# Shaping a minibinder against ribonuclease VapC

The starting design is a 72-residue minibinder that lays two helices across its target, the bacterial ribonuclease VapC.

Starting design: VSEADLSPAQREFRRRFRPAAEAILDAIVGQLDENRARRARGLPPLSATEVFRRFGRVLGRIKPDFDDFLAE

Target: MNDLPDINVWLALVDKRHVHHAAAAHYWFDTSVRSRAFCRITANGFLRLSSNANVLPNPLSPHEAWITYRQFLLLPIIRWLPEPPTLDDSYCALTCAPGFFHRLWTDAYLAAFAISGQCRLVSFDGDFNRFAGLDFLHLSGPPP

Here is the predicted structure of the unmutated complex.
Amino acid sequence: MNDLPDINVWLALVDKRHVHHAAAAHYWFDTSVRSRAFCRITANGFLRLSSNANVLPNPLSPHEAWITYRQFLLLPIIRWLPEPPTLDDSYCALTCAPGFFHRLWTDAYLAAFAISGQCRLVSFDGDFNRFAGLDFLHLSGPPP
Amino acid sequence: VSEADLSPAQREFRRRFRPAAEAILDAIVGQLDENRARRARGLPPLSATEVFRRFGRVLGRIKPDFDDFLAE
């Protein structure tokens, strides 16, 4: 089974000064996890947000972001996953459920990707607990 | 789950994999920190050629450990 780390996990991993760096690194060293995947949305999010000074304390240049992303893709423990063909079934179910509201569209997409692709979603964002049927690893990080 | 719950082969595999995963992360984060230091001194960042040359050496050293891990 592939893990699908959310963008926030990748951002925390590449910057030692990120508040969640230690937790992201601990996850990276976990020998029980056999593969970690990018998809189009998380790859694009990494490139965009890693270069944003409002997001990372030590932003990357766009060139550095591309180099780092390509370094990850060279690793045998990293997979790139295309959009699952059945994604819309899960996506519709999550977005038509009671309590859904418009700010959840992006989170629901990632949750639907993970459900339909049979991945475990990995994120620091506990709001993913709201999605029924999602295999979710919530990284809360070690206490400061 | 303690180390005592693992077979000798599982303990050896974890022993080899964890340093390899640490070396990868150290290489990536280290080059980004070096670029920050270069930028602070008015120097250009490491070229892509230099970054991938350094990374290739790390990958060559640890690739057998990752291949063994994925084959399990």
């Amino acid at each position: 089974m592939n893990d699908l780390p959310d963008i926030n996990v990748w951002l925390a991993l590449v910057d030692k000064r990120h508040v969640h760096h230690a937790a992201a690194a601990h996850y990276w060293f976990d020998t029980s996890v056999r593969s970690r995947a990018f998809c189009r949305i998380t790859a694009n999010g990494f490139l965009r947000l890693s270069s944003n000074a409002n997001v990372l304390p030590n932003p990357l240049s766009p060139h550095e972001a591309w180099i780092t992303y390509r370094q990850f893709l060279l690793l045998p423990i990293i997979r790139w996953l295309p959009e699952p063909p059945t994604l819309d079934d899960s996506y519709c179910a999550l977005t038509c459920a009671p309590g859904f509201f418009h700010r959840l569209w992006t989170d629901a997409y990632l949750a639907a990707f993970a459900i339909s692709g049979q991945c475990r979603l990995v994120s620091f964002d506990g709001d993913f607990n709201r999605f029924a049927g999602l295999d979710f690893l919530h990284l809360s990080g070690p206490p400061p | 789950v303690s180390e005592a719950d693992l077979s000798p082969a599982q303990r050896e595999f974890r022993r080899r994999f964890r340093p390899a995963a640490e070396a990868i992360l150290d290489a990536i984060v280290g080059q980004l920190d070096e670029n920050r230091a270069r930028r602070a001194r008015g120097l250009p960042p490491l070229s892509a050629t230099e970054v991938f040359r350094r990374f290739g050496r790390v990958l060559g050293r640890i690739k057998p450990d990752f291949d063994d891990f994925l084959a399990e």

The binder's first helix runs from target W28, F29 and T31, past V14, to L60 and E64. Its second helix covers the target stretch from I67 to I77 and ends beside target R34. None of these binders has been made or assayed, so every structure and outcome is a prediction. Each mutant is built from and compared with the baseline, the best design so far.

## Mutant 1

What does A21→L + E22→A + F55→L do to the starting design?

It ranks about the same, so the baseline stays. Binder L21 adds side-chain contact with target W28, A22 still meets target F29, and L55 keeps the phenylalanine's partners, target Q71, L74 and L75. Binder N35 loses its hydrogen bond to target E64, so small gains and losses may cancel.

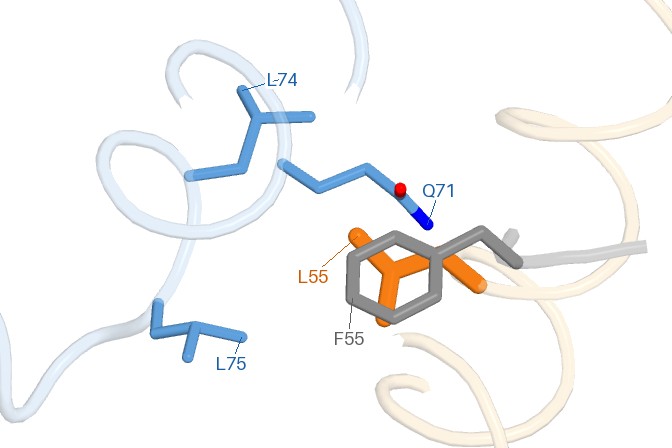
F55→L, with the old side chain in gray, the new one in orange, and target Q71, L74 and L75 in blue. Here and below, any dashes link polar atoms that lie close in one sampled model; a bond that most other predictions lack is treated as absent in the text.

## Mutant 2

How does A21→V + D33→Q + V51→T fare?

The predicted effect is neutral, and nothing is kept. Binder V21 retains the backbone hydrogen bond to target W28, Q33 only grazes target K16, as aspartate did, and T51, similar in shape to valine, still rests on target I67.

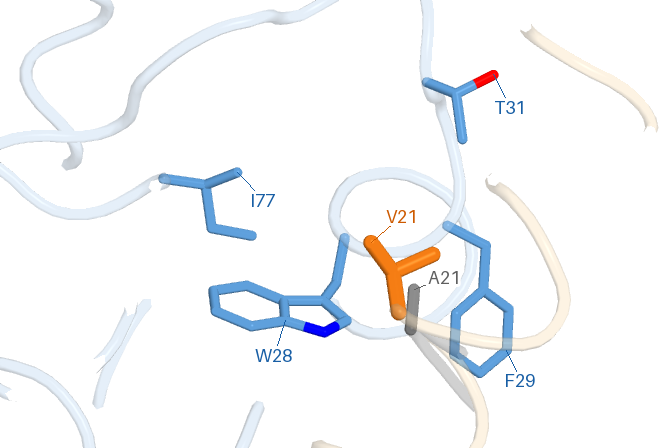
A21→V beside target W28, F29, T31 and I77.

## Mutant 3

What follows from E22→Q + V29→L + Q31→G?

This mutant ranks better and becomes the baseline. Binder Q22 stays against target F29, L29 stays against target V14 and K16, and G31 gives up faint contacts with target I67, T68 and Q71. Removing a charge beside an aromatic ring or trimming a little-used polar side chain might help, but the contacts offer no clear explanation.

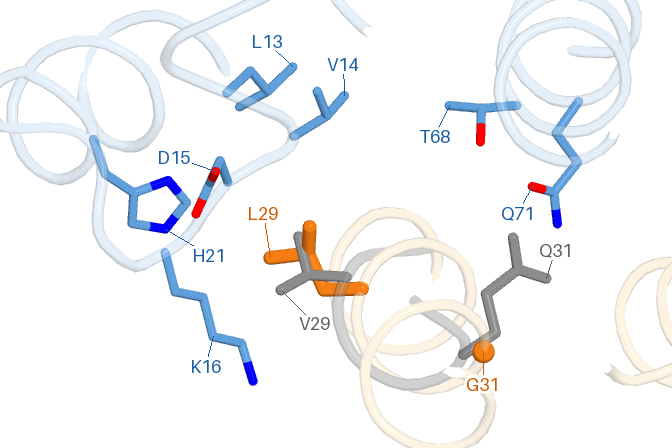
V29→L and Q31→G with target V14, K16, T68 and Q71.

## Mutant 4

How does F17→T + A21→I + L32→Q compare?

It is predicted to bind more weakly and is dropped. Binder F17 lay against target T31 and I77, whereas threonine scarcely reaches T31. The larger I21 extends to target W28 and I77, and Q32 trades packing on target E64 for a hydrogen bond to T68. Lost nonpolar contact or crowding could be responsible.

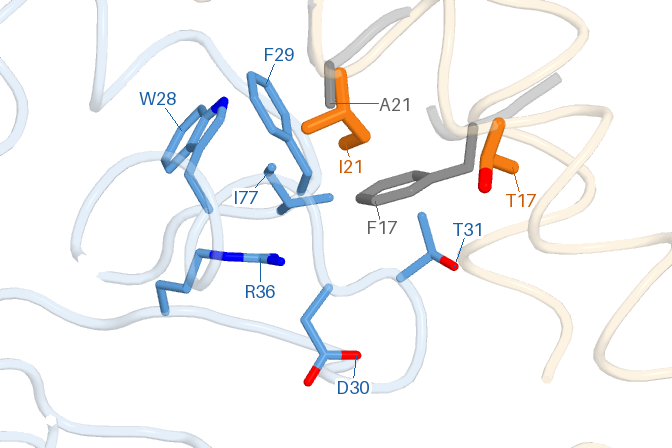
A21→I and F17→T near target W28, F29, T31 and I77.

## Mutant 5

Where does R36→K + F52→V + F69→H rank?

It ranks far worse, and the baseline holds. Binder F52 spanned target I67, R70, Q71 and L74, and valine holds none of them, a plausible main cause. However, K36 also puts its charge near target R17 while hydrogen bonding to target N58. H69 stays on target R34, with a backbone hydrogen bond.

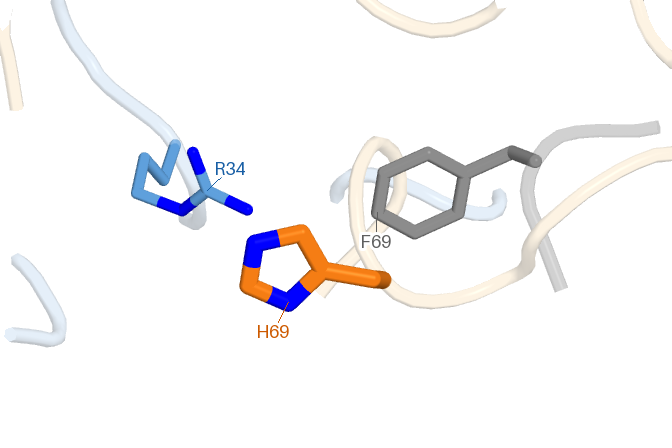
F69→H beside target R34, with the old binder laid onto the new pose.

## Mutant 6

What is the effect of I24→A + L29→V?

The pair is computed to be favorable, and both substitutions enter the baseline. Binder I24 touched target W28 and L75, while alanine touches only L75. Position 29, back to valine, keeps target V14 and K16, and binder R18 gains contact with target T31. A smaller residue at 24 may let the helix settle more comfortably, though this pair alone cannot assign the credit.

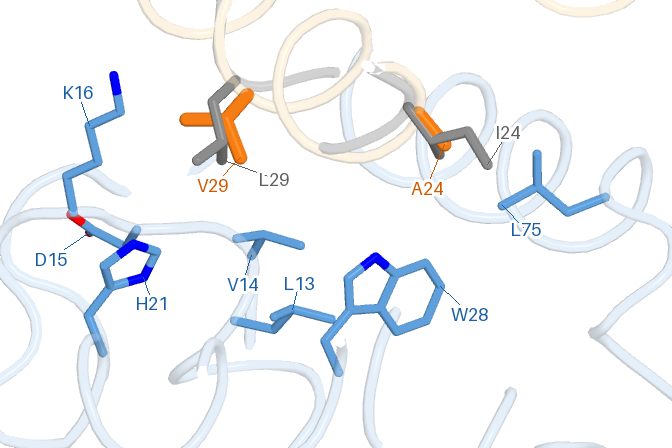
L29→V and I24→A with target V14, K16, W28 and L75.

## Mutant 7

What happens with R14→H + V29→L?

The ranking hardly moves, and the baseline is unchanged. Binder H14 keeps arginine's contact with target T31 and adds a hydrogen bond to it, without evident benefit. L29 meets target V14 and K16 just as valine does.

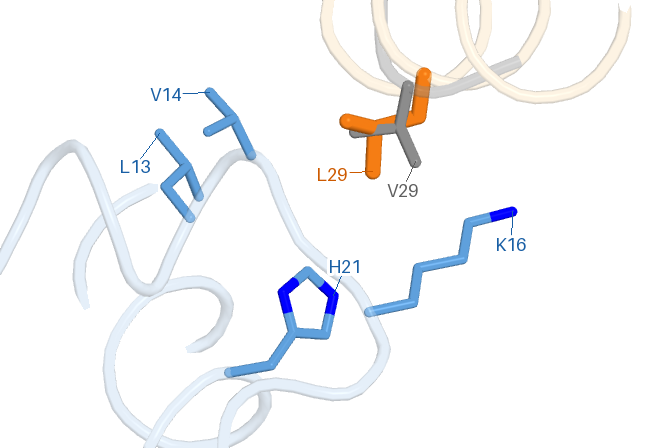
V29→L among target L13, V14, K16 and H21.

## Mutant 8

And with R14→H + V29→L + V51→S?

Again the predicted effect is neutral, and none is adopted. Binder H14 and L29 keep their predecessors' partners, and S51 still reaches target I67. Position 51 seems to accept a small polar residue, as it did threonine.

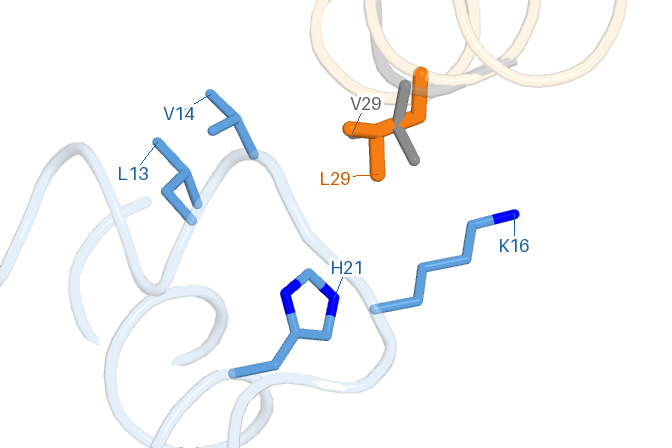
V29→L facing target L13, V14, K16 and H21.

## Mutant 9

How does A24→I + V51→S turn out?

It is predicted to bind far more weakly and is discarded. Binder position 24 still touches target L75, and 51 still touches target I67, so the contacts do not explain the drop. Because S51 was tolerated in mutant 8, suspicion falls on the bulk of isoleucine.

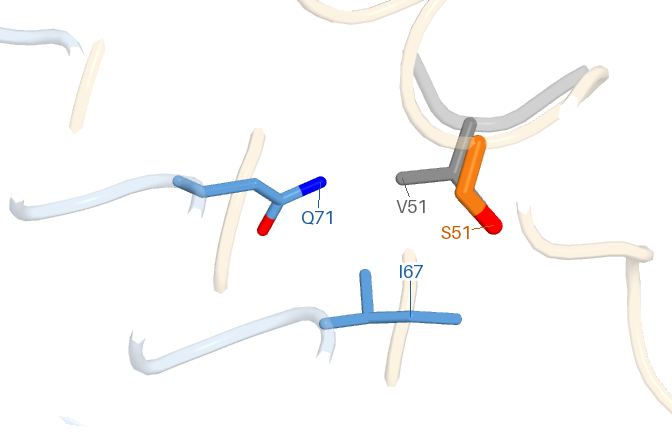
V51→S next to target I67 and Q71.

## Mutant 10

What comes of V29→L + T49→E?

It ranks level with the baseline, which stays. Binder L29 keeps target V14 and K16, while position 49 has no lasting target contact as either threonine or glutamate. The new charge probably has little to act on.

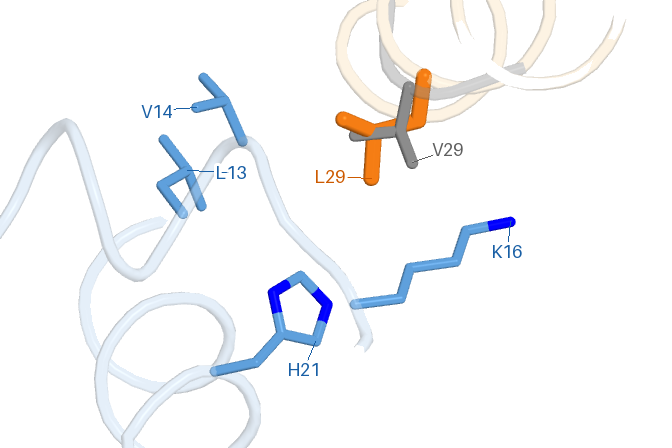
V29→L alongside target L13, V14, K16 and H21.

## Mutant 11

What does R14→H + A24→I do?

The predicted effect is strongly negative, so neither is kept. Binder H14 remains on target T31, and I24 reaches target W28 as well as L75. Meanwhile binder F17 leaves target I77, and R18 leaves target T31. H14 was tolerated earlier, which again implicates isoleucine, perhaps acting as a wedge under the helix.

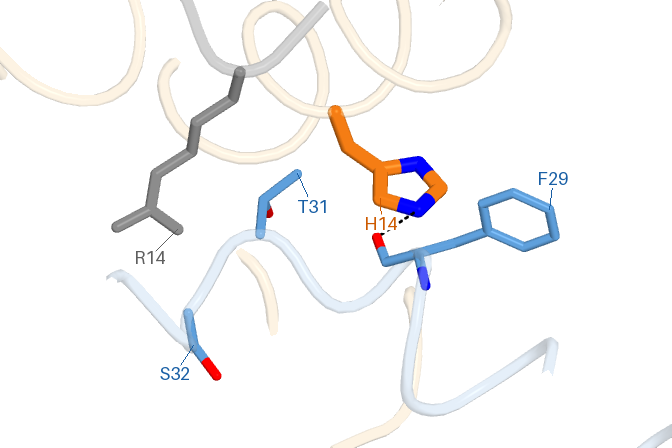
R14→H near target F29, T31 and S32.

## Mutant 12

Where does F17→E + R41→A + R57→E land?

It ranks far worse and is set aside. Binder position 17 leaves target F29 and I77 for T31, and A21 also loses target F29. A carboxylate is a poor match for that nonpolar patch, making it the likeliest cause. Positions 41 and 57 make no stable target contact before or after, although all three substitutions make the binder more negative.

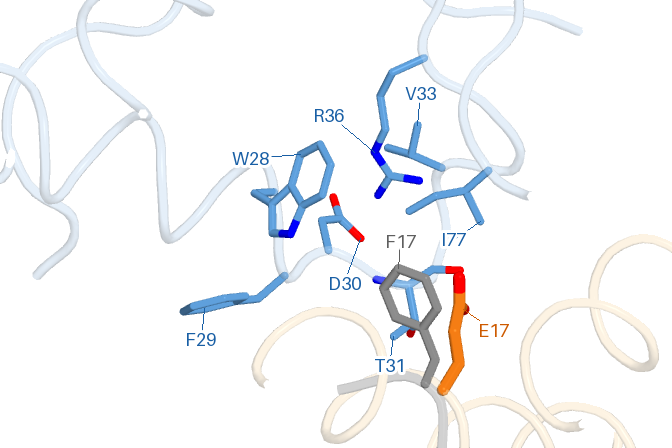
F17→E with target W28, F29, T31 and I77.

## Mutant 13

How does V29→L + R39→I compare?

Predicted binding is essentially unchanged, and the baseline stands. Binder L29 keeps its usual partners, while I39 gives up arginine's salt bridge to target E64. That bridge appears dispensable, as ion pairs exposed to water often are.

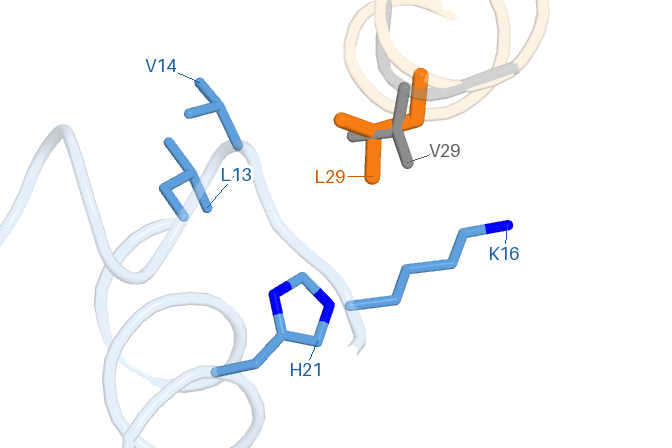
V29→L beside target L13, V14, K16 and H21.

## Mutant 14

What results from L32→M + V51→M + F66→W?

The combination is computed to be highly unfavorable and is not kept. Binder M32 holds target L60 but shifts from E64 to V14, M51 stays on target I67, and W66 adds target L75 to P76 and I77. Binder N35 loses its hydrogen bond to target E64. The longer or bulkier side chains may disturb the fit, but their effects cannot be separated.

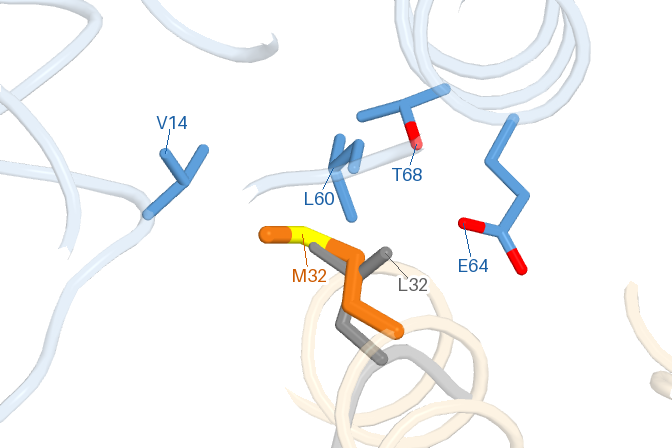
L32→M among target V14, L60, E64 and T68.

## Mutant 15

How does F17→E + F66→K fare?

It is predicted to bind much more weakly, leaving the baseline in place. Binder E17 loses target F29 and only brushes T31 and I77, while K66 lets go of target P76 and I77. Binder F69 also loses its backbone hydrogen bond to target R34. Charges seem unable to replace the rings that flank target I77.

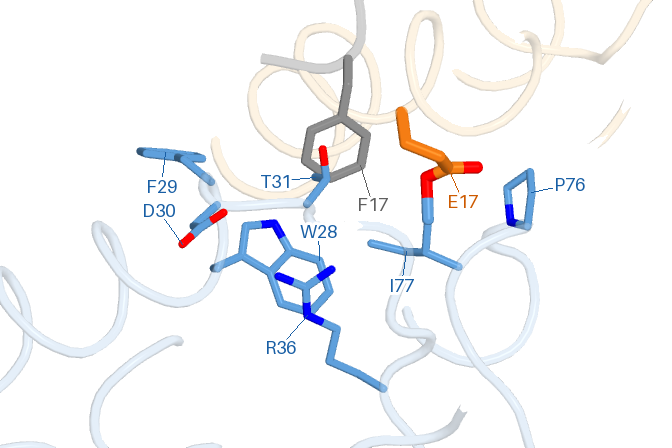
F17→E near target F29, T31, P76 and I77.

## Mutant 16

What is the outcome of L32→R + F55→I?

It ranks worse and is dropped. Binder R32 keeps target L60 and hydrogen bonds to the backbone of target V14 and N58, but leaves E64. I55 loses target L75 and only skims Q71 and L74. Leucine kept those contacts in mutant 1, so shape may matter at 55, and the new hydrogen bonds may not repay the lost packing.

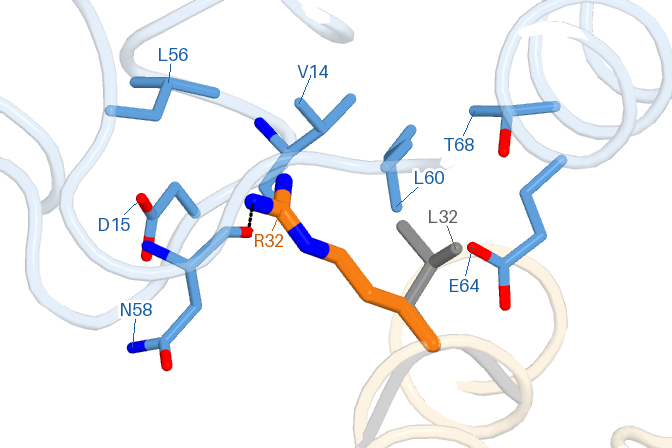
L32→R with target V14, N58, L60 and E64.

## Mutant 17

What happens with R14→H + A21→M + D67→G?

The predicted effect is negative, and the baseline remains. Binder H14 hydrogen bonds to target T31, M21 spreads onto target W28 and I77, and G67 loses a slight touch on target P76. Isoleucine at 21 also reached I77 in a mutant that ranked worse, whereas the tolerated leucine and valine did not, which hints at crowding. Glycine could also loosen the second helix.

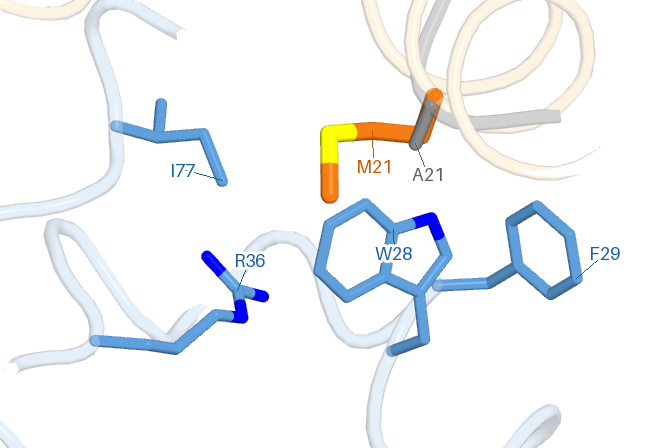
A21→M beside target W28, F29, R36 and I77.

## What the predictions favor

The best design is mutant 6, which ranks far better than the start and has a confidently predicted interface. Its net substitutions are E22→Q + I24→A + Q31→G.

Final design: VSEADLSPAQREFRRRFRPAAQAALDAIVGGLDENRARRARGLPPLSATEVFRRFGRVLGRIKPDFDDFLAE

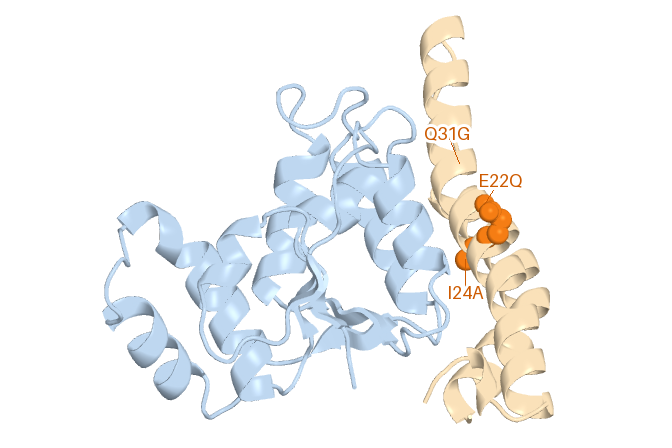
The final complex, with the target in pale blue, the binder in pale orange, and side chains that differ from the start as orange spheres.

Every mutant combines substitutions, so preferences at single positions are inferences. The clearest is for alanine over isoleucine at binder position 24, opposite target L75. Q22 and G31 belong to a favorable combination, but their separate contributions are unknown.

The predictions favor a largely nonpolar interface: binder F17 on target F29 and I77, F66 on target P76 and I77, F52 along the target helix from I67 to L74, and L32 on target L60 and E64. Phenylalanine or leucine suits binder position 55, valine or leucine suits 29, and alanine suffices at 21. Binder L25 and I28 also line the interface but were never varied, while 14, 39 and 49 accept change, and 51 accepts small polar residues.

On the binder, the predictions argue against bulk at 24, polar or charged replacements at 17, 32 and 66, and a short side chain at 52. Above all, they favor keeping well-fitted nonpolar packing over trading it for new hydrogen bonds.